The target is TagF, an alphaproteobacterial protein associated with the type VI secretion system, and the binder is a nanobody.

Target sequence: MPDAAVILPGFFGKLPAMGDFVTRGLTASFVGPWDRWITRHLVHRFSEGSVSAHLALRFILGPEAFGPMTGVVMASADRAGRRFPLTIAAAPPIASTDIATLAADWPEALEAAGKSASDGAMDGDGLAARLVAPP

Starting nanobody: QVQLVESGGGLVQAGGSLRLSCAASGITSDIDYMGWYRQAPGKERELVAGIDTGNGNTYYADSVKGRFTISRDNAKNTVYLQMNSLKPEDTAVYYCAAEGIGYYSPKYWGQGTQVTVSS

Predicted starting complex, target first:
Amino acid sequence: MPDAAVILPGFFGKLPAMGDFVTRGLTASFVGPWDRWITRHLVHRFSEGSVSAHLALRFILGPEAFGPMTGVVMASADRAGRRFPLTIAAAPPIASTDIATLAADWPEALEAAGKSASDGAMDGDGLAARLVAPP
Amino acid sequence: QVQLVESGGGLVQAGGSLRLSCAASGITSDIDYMGWYRQAPGKERELVAGIDTGNGNTYYADSVKGRFTISRDNAKNTVYLQMNSLKPEDTAVYYCAAEGIGYYSPKYWGQGTQVTVSS
């Protein structure tokens, strides 16, 4: 039975249904360094003009790089069109070291939920209701 | 040190026009959005128009669409708000803002300029 080992994903970034940044279920100790890393390395790549709103990247972060964390990041914006990527992430299960499990259908579910939210179909509460724990 | 200086506010009759200017200095490359907010007496500050300084895309609040136009002179780091067909409910202090890219990036505000629309 999933008990203390089940960690639901959180999210951070912007959604068109929201007026500014949203952060849910992620600690400040992750969000701060991650925000700075995204701002330095990814924001301009999502802004290169030809990058479609469908771009989603999957990531795995080790403990040496503000992890362990895994999830997806994709292009998004807030209600005023201020662009910033949406990140959906969770700590990987402690009992699992199988990277193939993290590469299965779970990232696809996160991408689907995130793209629906970043297209404006749901707000932060709606996105939170769609998220599932890594298997 | 980022500084934003608004000008162009004043008293105008309903139906009239005003052009607000926001001269920016000390702006760094990490600023990616500039906008105009307003705050009427007894109300919260609201974003009325904004412009993405990278791609030029604009945003307007529903209450001002078709009447207000935001534009930017990149060479002078100046953002303008052309306000046409002004109504008494547009009466407010208008603030220029410059926003950084990230969540923890600083946001900068001007001192504000009063716009009063009389009937």

Numbering runs sequentially along each chain, without antibody conventions. The site on TagF includes a helical stretch from Val31 to Val43, a loop from Arg79 to Phe84, and Phe12 and Phe21. All structures, and all verdicts on binding, are computed rather than measured. Every substitution is in the nanobody, and each design is built on and compared with the best so far, called the reference.

Problem: Asp52 in CDR2 forms a salt bridge with target Arg83. Tyr59 in CDR2 rests on target Arg79 and Ala80, and Ile101 in CDR3 on target Thr39, Val43 and Phe84. Is it true that D52N, Y59T and I101M would leave predicted binding unaffected?

Solution: No, predicted binding drops sharply, and no reliable pose emerges. A charge and an aromatic ring go together, so neither can be singled out.

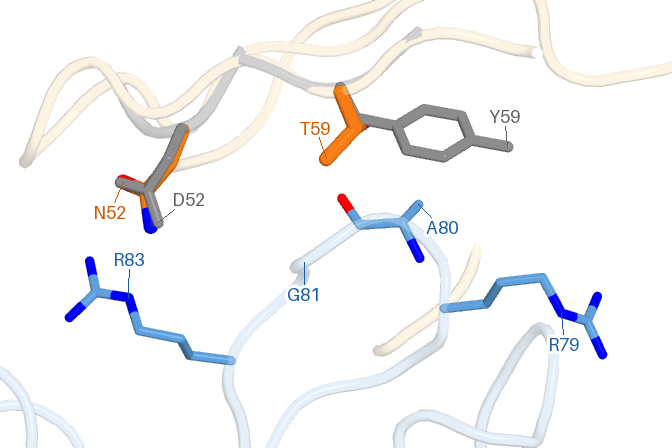
D52N and Y59T on the reference pose near target Arg79, Ala80, Gly81 and Arg83, with old side chains gray, new ones orange and target residues blue. Dashes in these pictures mark polar contacts in a single prediction; the discussion ignores those that don't recur across predictions.

Problem: Asp30 in CDR1 and Asn57 in CDR2 make no steady contact, while Ile101 meets target Thr39, Val43 and Phe84. Would D30S, N57R and I101L change predicted binding?

Solution: Yes, it is much weaker, with no settled placement. The added positive charge may suit an arginine-rich site poorly.

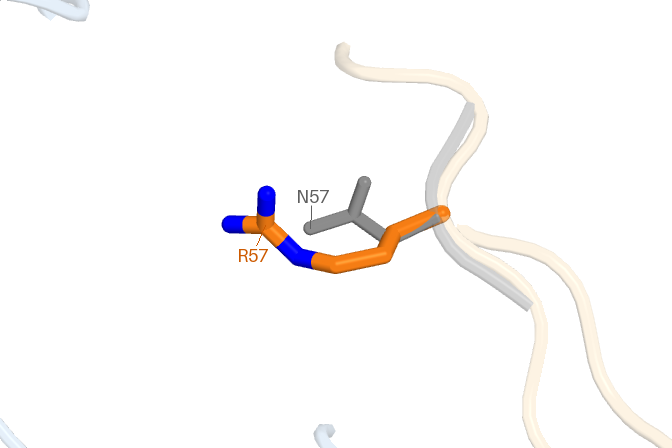
N57R on the reference pose, with no target residue close enough to draw.

Problem: Tyr59 lies against target Arg79 and Ala80. In CDR3, Glu99 pairs with target Arg82, and Gly102 grazes target Phe21, Asp35, Thr39 and Phe84. Do Y59F, E99W and G102N disrupt the modelled association?

Solution: Yes, modelled association is severely disrupted and the pose is uncertain. Tryptophan cannot form the salt bridge, and asparagine may crowd the glycine's space.

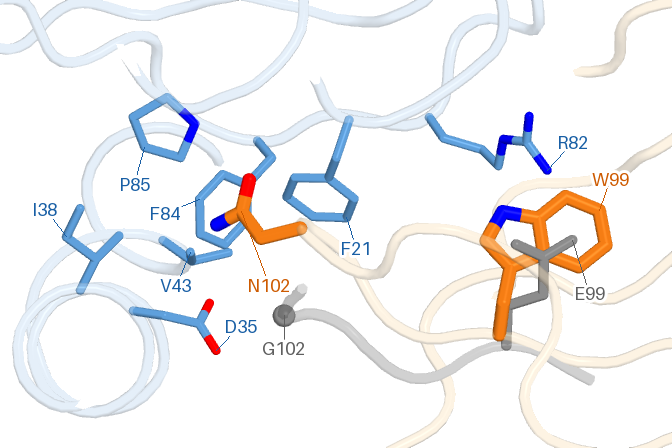
G102N and E99W on the reference pose near target Phe21, Asp35, Arg82 and Phe84.

Problem: Besides Glu99's salt bridge and Gly102's light contacts, CDR3 places Tyr104 against target Gly32 and Asp35, with a backbone hydrogen bond to the latter. Is predicted binding preserved, improved or reduced following E99L, G102R and Y104F?

Solution: Predicted binding is greatly reduced, leaving no dependable pose. Again an acid disappears and the glycine gains a side chain, and either could be responsible.

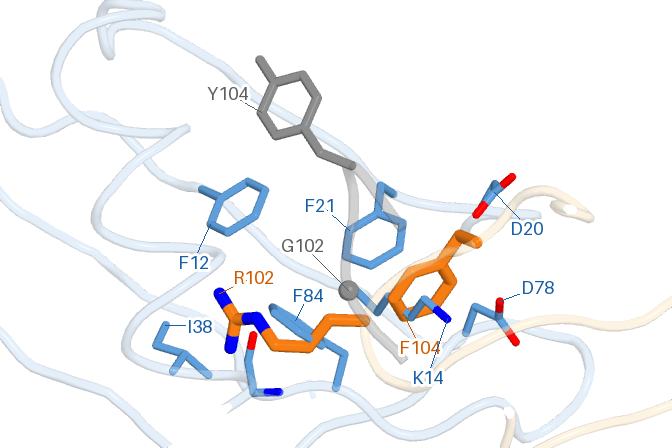
Y104F and G102R on the reference pose near target Phe12, Lys14, Asp20, Phe21 and Phe84.

Problem: Tyr33 in CDR1 hydrogen-bonds to the backbone of target Ala80 and leans on target Arg82. Asp52 pairs with target Arg83, which Asn55 in CDR2 brushes. If Y33F, D52V and N55S were made, would predicted binding suffer?

Solution: No, it is expected to hold about steady, and the reference stays. Phe33 sits against target Ala80 and Arg82, Val52 skims the same loop, and Ser55 makes no lasting contact. The lost hydrogen bond and salt bridge seem dispensable in this combination.

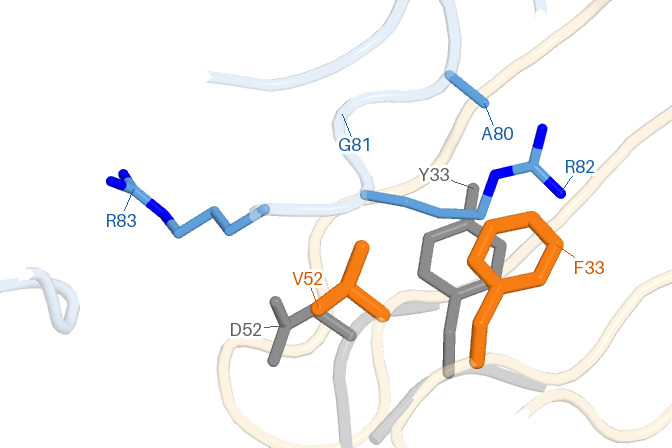
Y33F and D52V beside target Ala80, Gly81, Arg82 and Arg83.

Problem: Asn55 brushes target Arg83, Tyr59 covers target Arg79 and Ala80, and Lys107 in CDR3 just reaches target Asp20. Is it true that N55V, Y59R and K107G would leave predicted binding unaffected?

Solution: No, predicted binding falls steeply, without a credible pose. Arginine at 59 would face an already positive loop, a plausible source of repulsion.

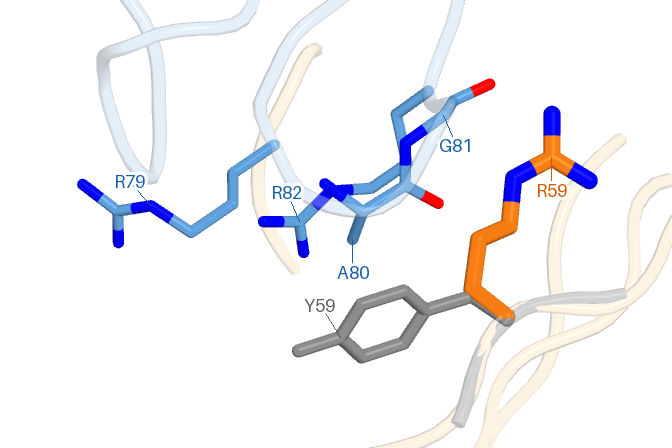
Y59R on the reference pose near target Arg79, Ala80, Gly81 and Arg82.

Problem: Tyr33 contacts target Ala80 and Arg82, Tyr104 contacts target Gly32 and Asp35, and Gly102 lightly touches the site. Would Y33M, G102V and Y104E make the binder hold any differently in the model?

Solution: Yes, far more weakly in the model, with no clear placement. Valine may be too bulky, and glutamate could repel target Asp35.

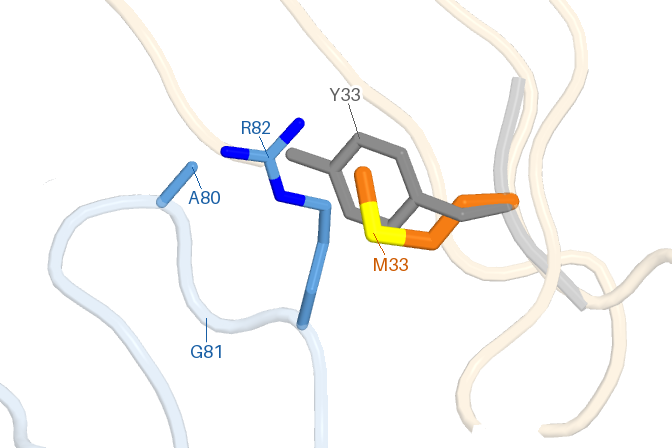
Y33M on the reference pose near target Ala80, Gly81 and Arg82.

Problem: Ile101 meets target Thr39, Val43 and Phe84. Tyr103 in CDR3 lies on target Phe12 and Phe21, its backbone bonded to target Asp35. Do I101L and Y103K disrupt the modelled association?

Solution: No, modelled association is promoted, and this design becomes the reference. Leu101 retains only target Val43, while Lys103 keeps all the tyrosine's contacts. Lysine's long chain can lie along aromatic rings, and its charge may suit nearby Asp35, though neither substitution is tested alone.

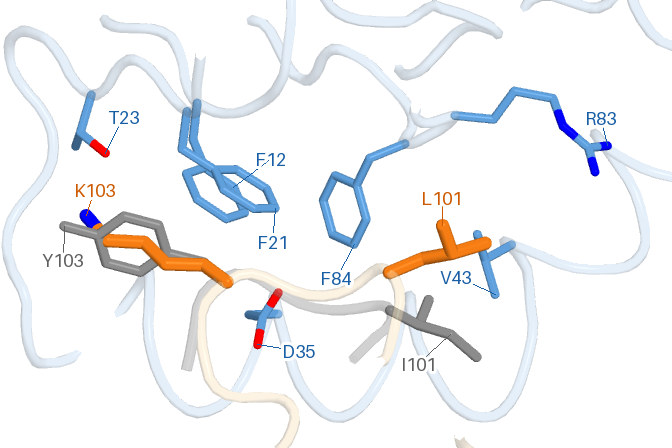
I101L and Y103K among target Phe12, Phe21, Asp35, Val43 and Phe84.

Problem: Asn57 has no steady partner, and Tyr59 rests on target Arg79 and Ala80. Is predicted binding preserved, improved or reduced following N57R and Y59P?

Solution: Predicted binding is heavily reduced, and the pose is unresolved. Proline removes the aromatic ring and may distort the backbone, while arginine adds positive charge.

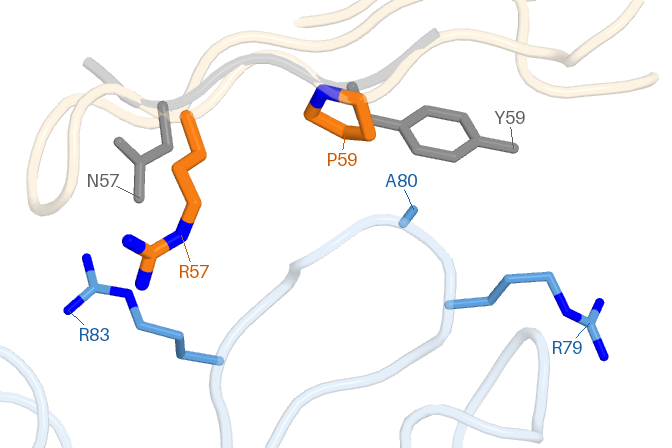
N57R and Y59P on the reference pose near target Arg79, Ala80 and Arg83.

Problem: Asn57 stays clear of the target, and Leu101 touches target Val43. If N57R and L101Y were made, would predicted binding suffer?

Solution: Yes, predicted binding suffers. Tyr101 reaches target Val43 and His44, and Arg57 finds no partner. These contacts do not explain the decline, though every design with N57R has fared poorly.

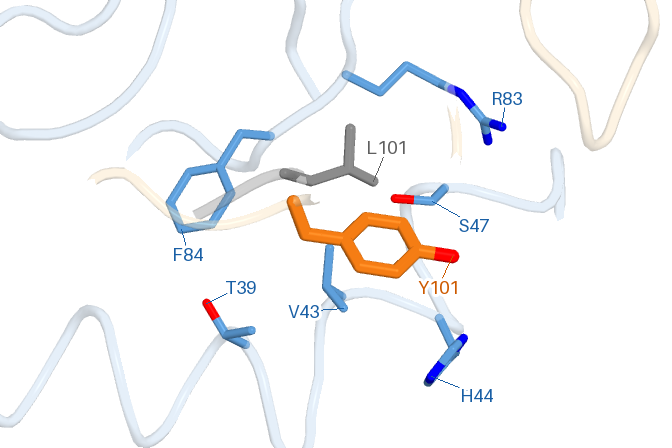
L101Y near target Thr39, Val43, His44 and Phe84.

Problem: Tyr33 contacts target Ala80 and Arg82, while Lys103 lies on target Phe12 and Phe21 and bonds to target Asp35. Is it true that Y33R and K103P would leave predicted binding unaffected?

Solution: No, predicted binding drops a long way. Arg33 touches target Arg82 and bonds to the backbone of target Arg83, but approaches the like charge of target Lys14. Pro103 keeps the packing yet, lacking an amide hydrogen, loses the bond to Asp35. Asp52's salt bridge also goes. Repulsion and the lost bonds probably outweigh new contacts elsewhere.

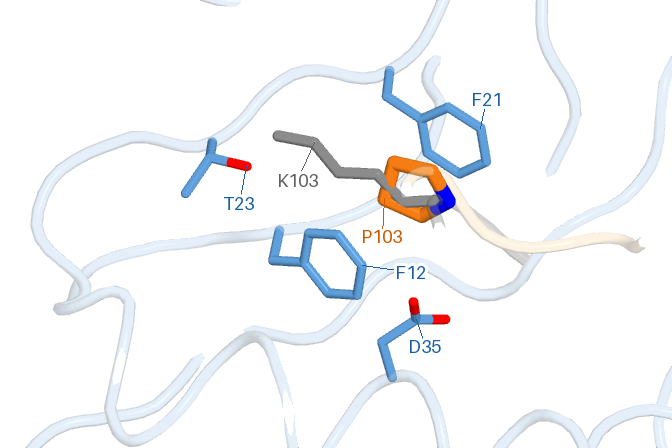
K103P beside target Phe12, Phe21, Thr23 and Asp35.

Problem: Leu101 touches target Val43, and Gly102 grazes target Phe21, Asp35, Thr39 and Phe84. Would L101Y and G102A change predicted binding?

Solution: Yes, it is predicted to be weaker. Ala102 presses on target Thr39, Tyr101 lies instead against target Arg82 and Arg83, and Lys103 and Tyr104 both lose their backbone bonds to target Asp35. Even a methyl group may be enough to displace CDR3.

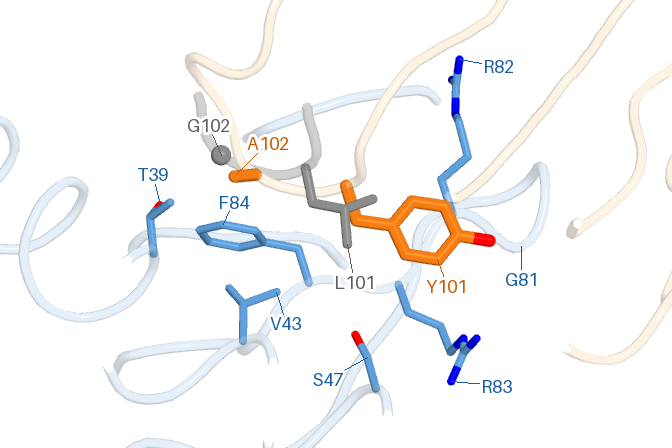
L101Y and G102A near target Thr39, Val43, Arg82, Arg83 and Phe84.

Problem: Asp32 in CDR1 brushes target His44, and Asp52 pairs with target Arg83. Do D32E and D52Y disrupt the modelled association?

Solution: Yes, modelled association weakens. Glu32 grazes target Thr39, while Tyr52 trades the salt bridge for contact with target Ser47 and a bond to the backbone of target Arg83. Tyr59 shifts and takes over Tyr33's bond to target Ala80. Since an earlier design tolerates valine at 52, bulk may matter more than lost charge.

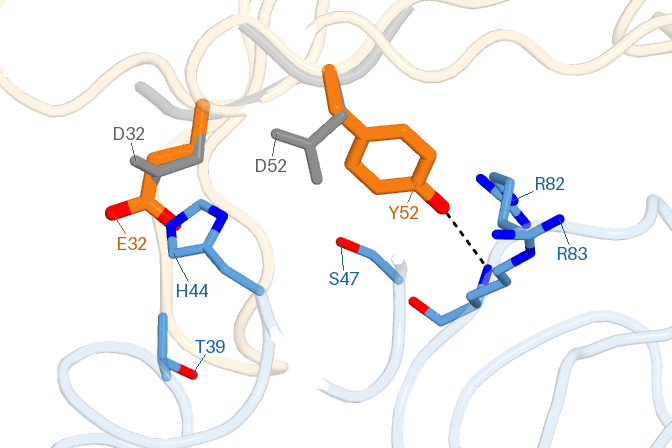
D52Y and D32E near target Thr39, His44, Ser47 and Arg83, with the old binder laid onto the new pose.

Problem: Tyr33 contacts target Ala80 and Arg82, Asp52 pairs with target Arg83, and Leu101 touches target Val43. Is predicted binding preserved, improved or reduced following Y33E, D52E and L101Y?

Solution: Predicted binding improves, making this design the reference. Glu52 keeps the salt bridge, Tyr101 spans target Val43 and Phe84, and Glu33 has no steady contact. Tyr59 moves onto target Gly81 and Arg82, and framework Leu47 also meets Arg82, which loses its salt bridge with Glu99. Extra negative charge may suit this basic loop. L101Y appears in two poorer designs, so the gain seems to depend on the combination.

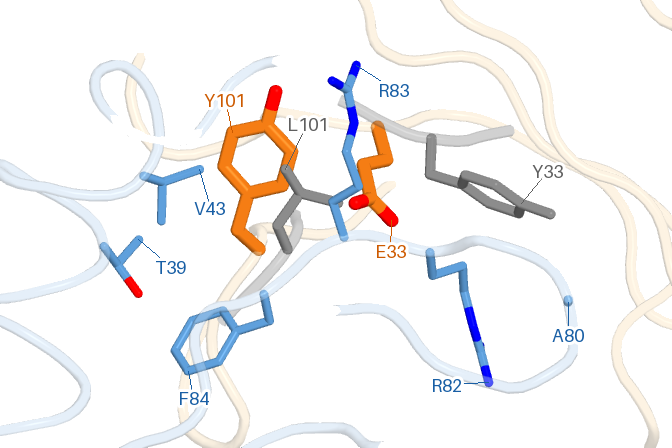
L101Y and Y33E near target Val43, Ala80, Arg82, Arg83 and Phe84.

Problem: Asp32 grazes target Thr39, Tyr101 covers target Val43 and Phe84, and Gly102 keeps its light contacts. If D32Y, Y101D and G102N were made, would predicted binding suffer?

Solution: Yes, predicted binding suffers badly, and no trustworthy pose remains. Aspartate puts a charge against a hydrophobic patch, and asparagine may again crowd position 102.

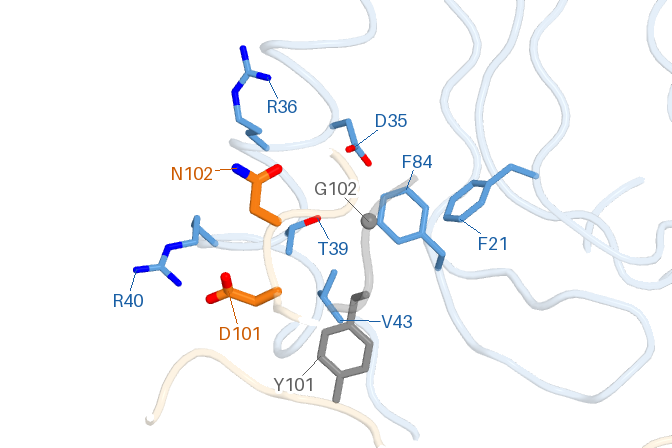
Y101D and G102N on the reference pose near target Phe21, Asp35, Thr39, Val43 and Phe84.

Problem: Tyr59 rests on target Gly81 and Arg82, while Lys103 lies on target Phe12 and Phe21 and bonds to target Asp35. Is it true that Y59W and K103H would leave predicted binding unaffected?

Solution: No, predicted binding drops. Trp59 adds target Ala80 and His103 keeps the lysine's contacts, so contacts alone offer no explanation. Losing lysine's positive charge is one possibility.

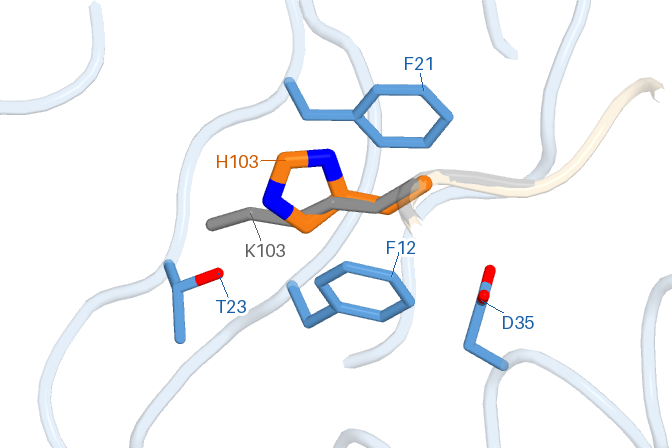
K103H beside target Phe12, Phe21, Thr23 and Asp35.

The best design overall carries Y33E, D52E, I101Y and Y103K. It is predicted to bind far better than the start, with a confidently modelled interface.

Final nanobody: QVQLVESGGGLVQAGGSLRLSCAASGITSDIDEMGWYRQAPGKERELVAGIETGNGNTYYADSVKGRFTISRDNAKNTVYLQMNSLKPEDTAVYYCAAEGYGKYSPKYWGQGTQVTVSS

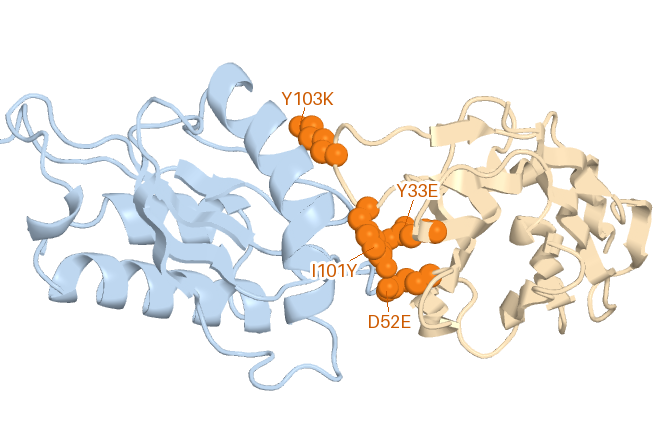
The whole final complex, with the target pale blue, the binder pale orange and side chains that differ from the start as orange spheres.

The predictions favor a CDR3 with a hydrophobic or aromatic residue at 101 against target Val43 and Phe84, glycine at 102, lysine at 103 on target Phe12 and Phe21, and tyrosine at 104 on target Gly32 and Asp35. The backbone at 103 and 104 should keep its hydrogen bonds to Asp35. Facing the target's basic loop, they favor glutamate at 33 and 52, the latter paired with target Arg83, and Tyr37, Leu47 and Tyr59 around target Arg82, with Tyr37 supplying a hydrogen bond.

They disfavor arginine at 33, 57 or 59, any side chain at 102, proline at 103, an acid at 101 or 104, and replacing Tyr59 or Glu99. Because substitutions always come in groups, each of these preferences is an inference.